User: What surface does this minibinder cover on its target, a bacterial Fe-S metabolism associated domain-containing protein?

Target: MVLPEKLQALIEELSLTDEDTRAEILIELADEFEPVTADIATTPYPEENRVPGCESEVFMFARARGDGSYDFHYAIENPQGISAMAMASIIQQTLSGLPADEIKSIPVDIAYQIFGRTLSMGKGQGLMGMVSMLKSVVG

Starting binder: SEEEREKELISEFNKLLREKVREYRAGNLRKAAELLEKIKEVFPKIEPKNQEFLLQAFIRLMRGAMR

Reply: It covers an acidic, largely helical patch running from target Ala9 to Glu32, with nonpolar Leu16 and Ile25 among the charges and a loop at Thr17 and Asp18. The binder meets it mainly with its first and third helices. All structures here are computed, so every effect on binding is a prediction, not a measurement.

User: Each trial alters the binder and is compared with the parent, the best design so far. What does Glu52Pro do?

Reply: Glu52, in the third helix, has no lasting contact with the target. Predicted affinity is essentially unchanged, so the parent stays. Pro52 makes no contact either, though binder Gln56 now rests against target Glu13.

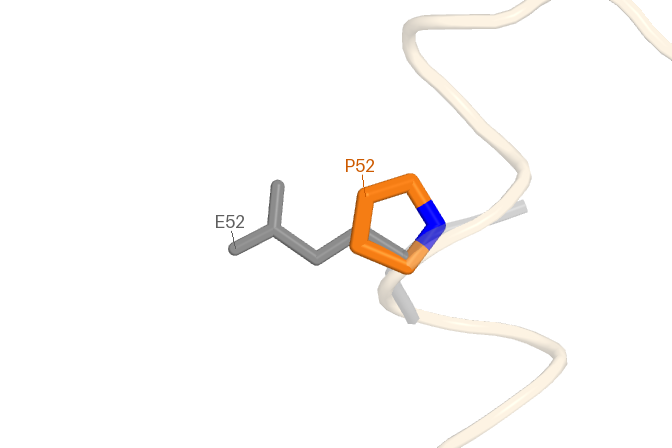
Glu52Pro, with no target residue near enough to draw; close-ups show old side chains in gray, new ones in orange and target residues in blue. Throughout, dashed lines are the polar contacts of just the one model drawn; the description keeps to bonds found in a majority of the models.

User: What about Phe53Leu with Leu54Phe?

Reply: Phe53 lies across target Ala9, Glu12, Glu13 and Leu16, and Leu54 also touches that leucine. The variant is predicted to bind far more weakly, with no reliable placement on the target. Both positions remain nonpolar, so shape probably matters, though either change could be responsible.

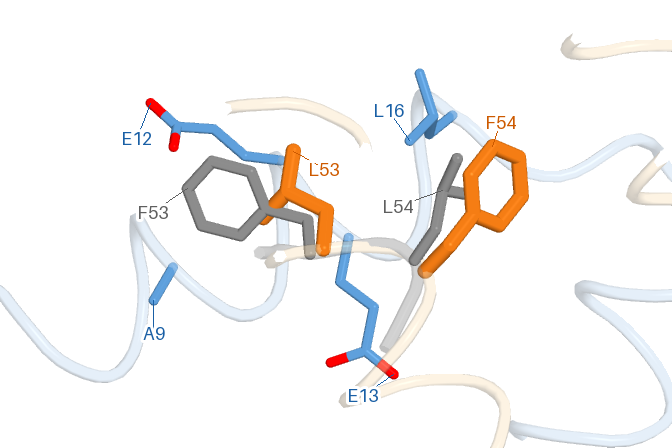
Phe53Leu and Leu54Phe beside target Ala9, Glu12, Glu13 and Leu16.

User: And Ala57Leu with Leu61Ala?

Reply: Ala57 sits against target Glu13 and hydrogen-bonds to it through its own backbone, while Leu61 contacts target Glu24 and Ile25. The modelled interface deteriorates sharply, and the binder's position becomes uncertain. Leucine may crowd one spot or alanine leave a gap at the other; the pair cannot tell us which.

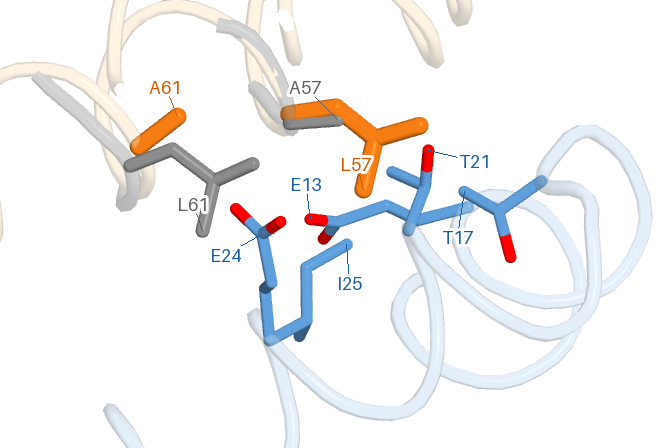
Ala57Leu and Leu61Ala laid onto the parent's pose, near target Glu13, Thr17, Thr21, Glu24 and Ile25.

User: How do Phe43Leu and Lys49Glu fare together?

Reply: Phe43 in the second helix and Lys49 in the third both lack persistent target contacts. This variant is predicted to bind better and becomes the parent. The new residues also stay off the target, so contacts do not explain the gain, and neither change can be credited alone.

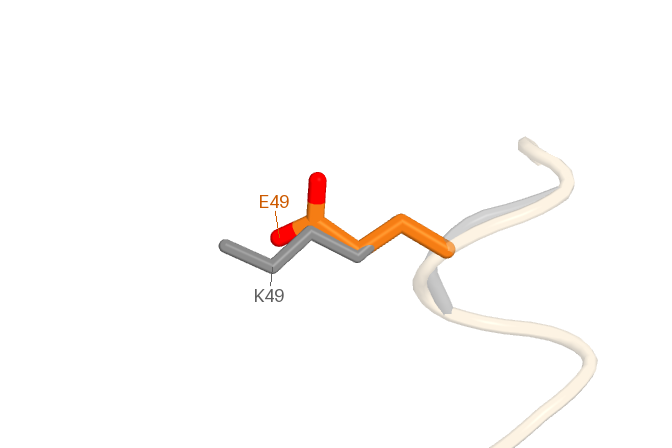
Lys49Glu, with no target residue close enough to show.

User: What does Glu52Pro do on this parent?

Reply: Glu52 still has no regular partner on the target. Predicted affinity increases, and the change is carried forward. Pro52 remains out of contact, while binder Gln56 again meets target Glu13. Proline might stiffen the start of the helix, but the same contact appeared earlier without benefit, so the effect seems to depend on the surrounding sequence.

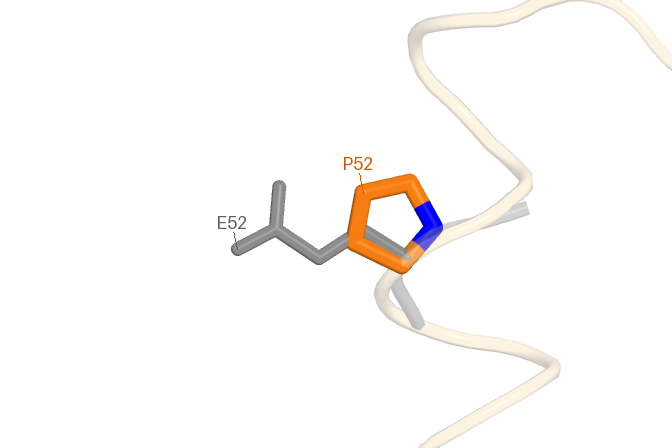
Glu52Pro, with no target residue in drawing range.

User: Suppose we combine Phe53Arg and Leu61Lys.

Reply: Phe53 covers its patch from target Ala9 to Leu16, and Leu61 leans on target Glu24 and Ile25. The pair is predicted to bind much worse, and no dependable arrangement emerges. Positive charges might seem to suit an acidic surface, but they probably cover target Leu16 and Ile25 poorly. Their separate effects are unknown.

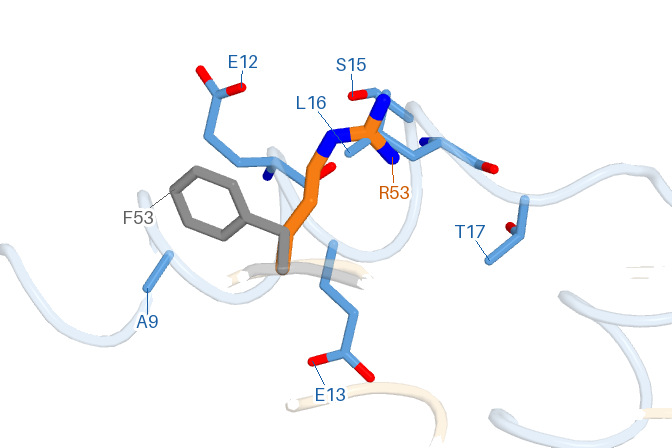
Phe53Arg laid onto the parent's pose, with target Ala9, Glu12, Glu13, Ser15, Leu16 and Thr17.

User: What happens with Pro44Ala?

Reply: Pro44 lies in the second helix and does not consistently reach the target. Predicted affinity decreases steeply, and the binder cannot be placed with confidence. Contacts offer no explanation; the proline may shape the end of its helix and so help position the next.

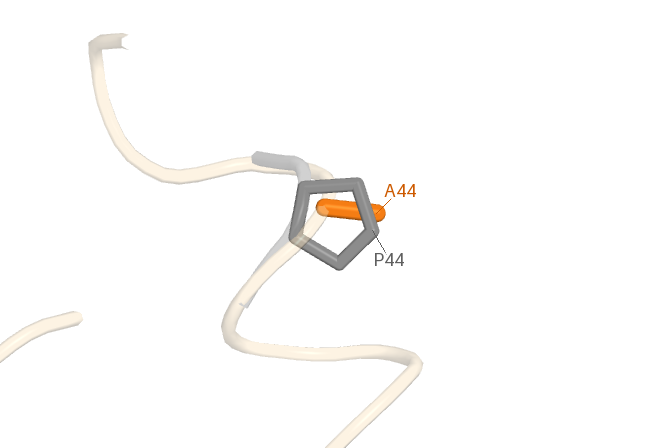
Pro44Ala laid onto the parent's pose, with no target residue near enough to draw.

User: And Arg60Asn?

Reply: Arg60, in the third helix, forms a salt bridge with target Glu13 and lies against target Ile25. The modelled interface deteriorates greatly. Asn60 hydrogen-bonds to Glu13 but no longer reaches Ile25, and binder Asn14 loses its bond to the backbone of target Asp18. A short, neutral side chain apparently replaces neither arginine's charge nor its long nonpolar stem.

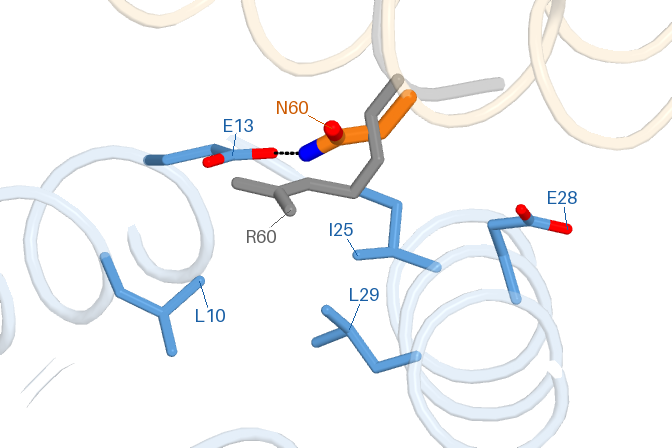
Arg60Asn among target Leu10, Glu13, Ile25, Glu28 and Leu29.

User: What comes of Ile59Glu?

Reply: Ile59, also in the third helix, has no sustained target contact. The variant is predicted to bind more tightly and takes over as parent. Glu59 stays off the target too, but binder Gln56 gains hydrogen bonds to target Glu13 and the backbone of target Ala9, while binder Arg60 now touches target Leu29. The helix may be seating itself more favorably.

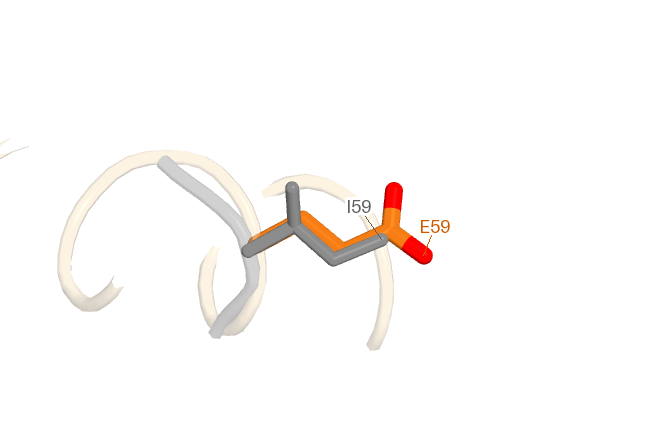
Ile59Glu, with no target residue close enough to appear.

User: How does Arg60Met compare?

Reply: Arg60 now pairs with target Glu13 while lying along target Ile25 and Leu29. Predicted affinity decreases, so arginine stays. Met60 keeps both nonpolar contacts but loses the salt bridge. That suggests charge and reach each contribute, consistent with the larger loss for asparagine on the previous parent.

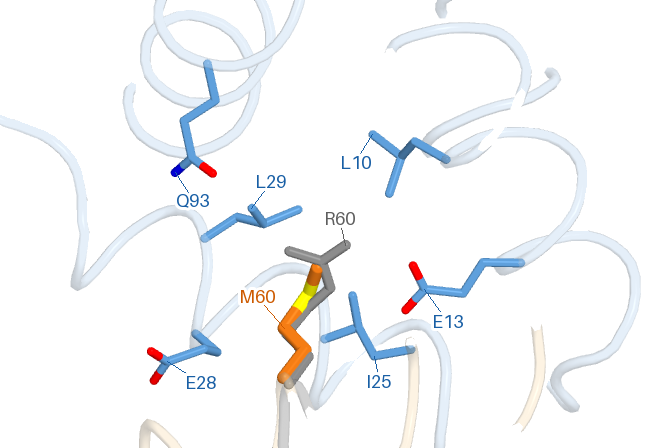
Arg60Met with target Leu10, Glu13, Ile25, Glu28, Leu29 and Gln93.

User: What about Ala57Lys?

Reply: Ala57 nestles against target Glu13. With lysine, the binder is predicted to bind far worse and finds no convincing position. Despite the nearby negative charge, there is probably too little room, which would also fit the earlier pair containing Ala57Leu.

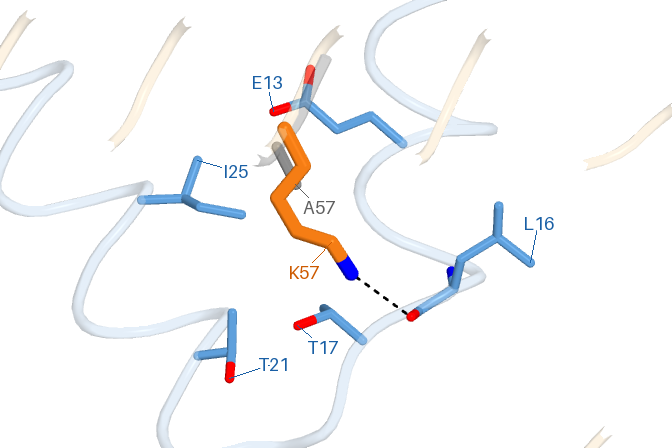
Ala57Lys near target Glu13, Leu16, Thr17, Thr21 and Ile25.

User: And Arg25Ser?

Reply: Arg25, in the first helix, only grazes target Glu24. The modelled interface is about as good as before, and the parent is retained. Ser25 has no lasting target contact, so that glancing touch seems dispensable.

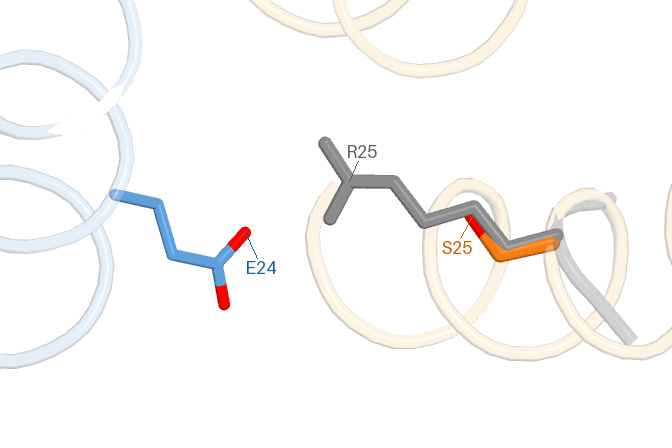
Arg25Ser beside target Glu24.

User: What does Arg18His do?

Reply: Binder Arg18, in the first helix, makes a salt bridge with target Asp18, hydrogen-bonds to target Thr21 and rests against target Asp20, Thr21 and Glu24. The variant is predicted to bind much more weakly. His18 makes only a hydrogen bond to Glu24, and binder Gln56 loses its bond to the backbone of target Ala9. Shorter and mostly uncharged, histidine probably cannot span this acidic cluster.

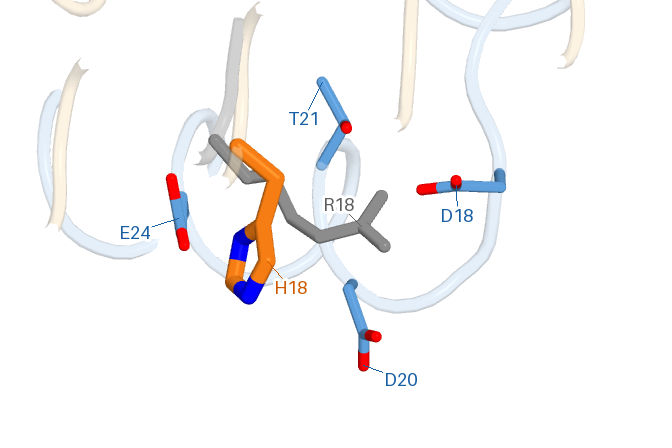
Arg18His with target Asp18, Asp20, Thr21 and Glu24.

User: Where does Asn14Asp lead?

Reply: Asn14, on the same helix, hydrogen-bonds to target Thr21 and the backbone of target Leu16 and Asp18, and also touches target Thr17. Predicted affinity decreases drastically, leaving no trustworthy bound arrangement. Aspartate has nearly the same shape but lacks the amide's hydrogen-bond donor and brings negative charge close to Asp18. Both probably count against it.

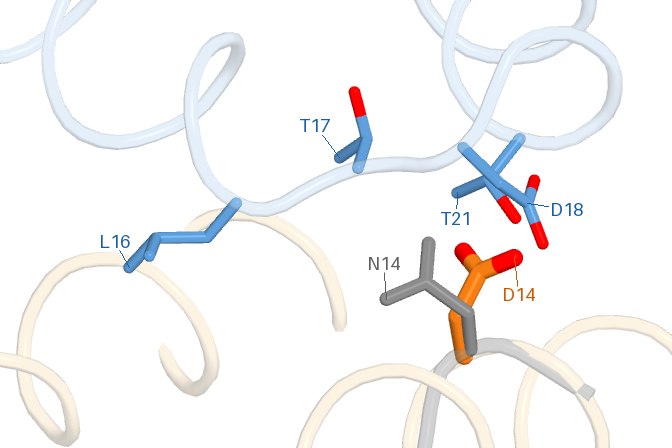
Asn14Asp laid onto the parent's pose, with target Leu16, Thr17, Asp18 and Thr21.

User: And Leu54His?

Reply: Leu54 presses against target Leu16. The modelled interface deteriorates severely, with no well-defined placement. A polar ring likely fits this nonpolar contact poorly. The earlier pair containing Leu54Phe also put a ring here, so shape may matter alongside polarity.

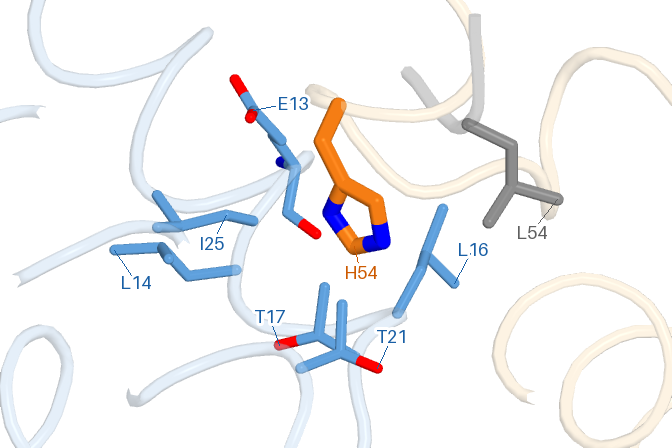
Leu54His laid onto the parent's pose, near target Glu13, Leu14, Leu16, Thr17, Thr21 and Ile25.

User: How about Ile10Leu?

Reply: Ile10 reaches target Leu16 from the first helix. Predicted affinity holds roughly level, so the parent stands. Leu10 keeps the contact, suggesting that either branched nonpolar side chain serves here.

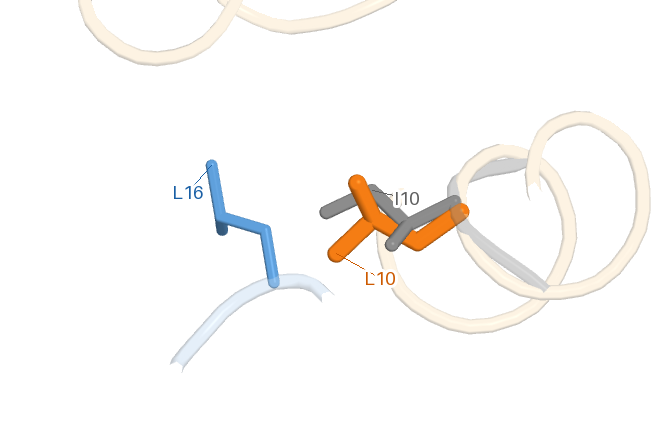
Ile10Leu beside target Leu16.

User: What do Asn50Met and Leu61Trp do together?

Reply: Asn50, in the third helix, touches target Leu16, and Leu61 meets target Glu24 and Ile25. The combination is predicted to bind far more weakly, and its position on the target is unresolved. Tryptophan may be too bulky, or methionine may disturb the start of the helix; this trial does not separate them.

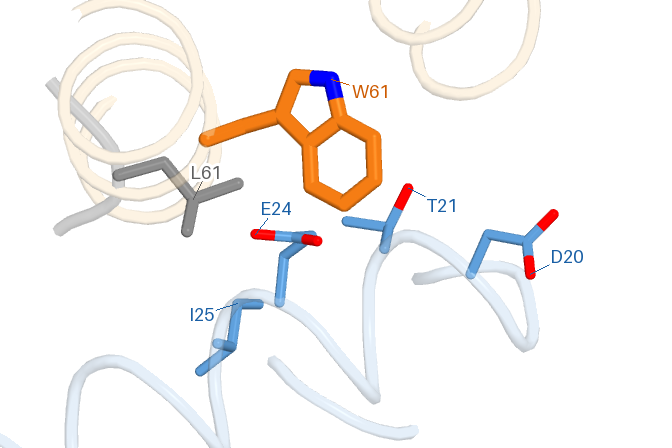
Leu61Trp with target Asp20, Thr21, Glu24 and Ile25.

User: And Arg25Asn?

Reply: Arg25 just brushes target Glu24. The variant is predicted to bind worse and is set aside. Asn25 loses that touch, but so did serine without penalty, so contacts do not explain the difference. Asparagine may simply suit this helical position less well.

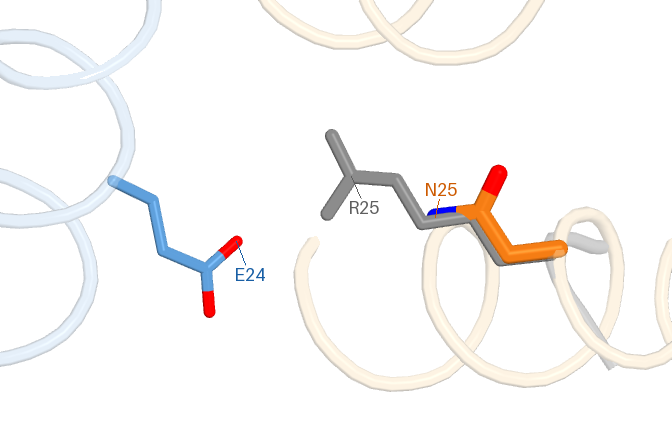
Arg25Asn beside target Glu24.

User: Which design is best overall?

Reply: The one carrying Phe43Leu, Lys49Glu, Glu52Pro and Ile59Glu. It is predicted to bind far more tightly than the start, with a confidently modelled interface, although none of its changed residues contacts the target steadily.

Final binder: SEEEREKELISEFNKLLREKVREYRAGNLRKAAELLEKIKEVLPKIEPENQPFLLQAFERLMRGAMR

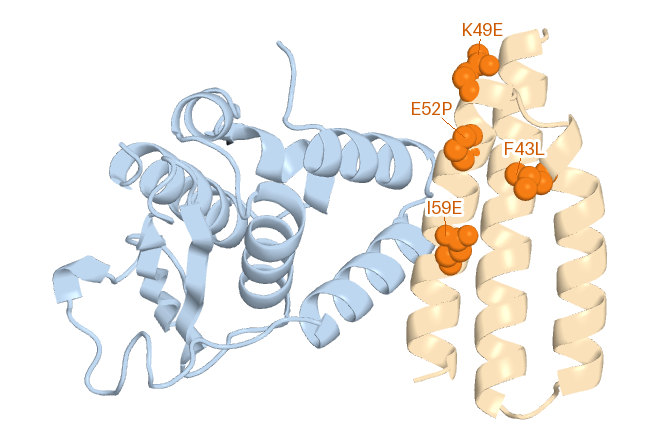
The final complex, with the target pale blue, the binder pale orange and side chains that differ from the start as orange spheres.

User: So what does this target want from a binder?

Reply: The predictions favor close nonpolar packing bordered by well-placed polar groups. Binder Phe53, Leu54 and isoleucine or leucine at position 10 surround target Leu16, while binder Leu61 covers target Ile25. Support for Phe53 and Leu61 is less direct, since they changed only in pairs.

On the polar side, they favor an amide at binder position 14 for the target's loop backbone, and arginines at 18 and 60, long enough to pair with target Asp18 and Glu13 while touching neighboring residues. Binder Gln56 adds hydrogen bonds, and binder Arg63 and Arg67 pair with target Glu32 and Glu28, though these positions are untested.

The predictions also favor keeping binder position 57 small and retaining Pro44, as residues away from the interface can matter. They argue against an acid at 14, histidine at 18 or 54, a neutral residue at 60, and placing positive charge in tight or nonpolar spots merely because the target is acidic.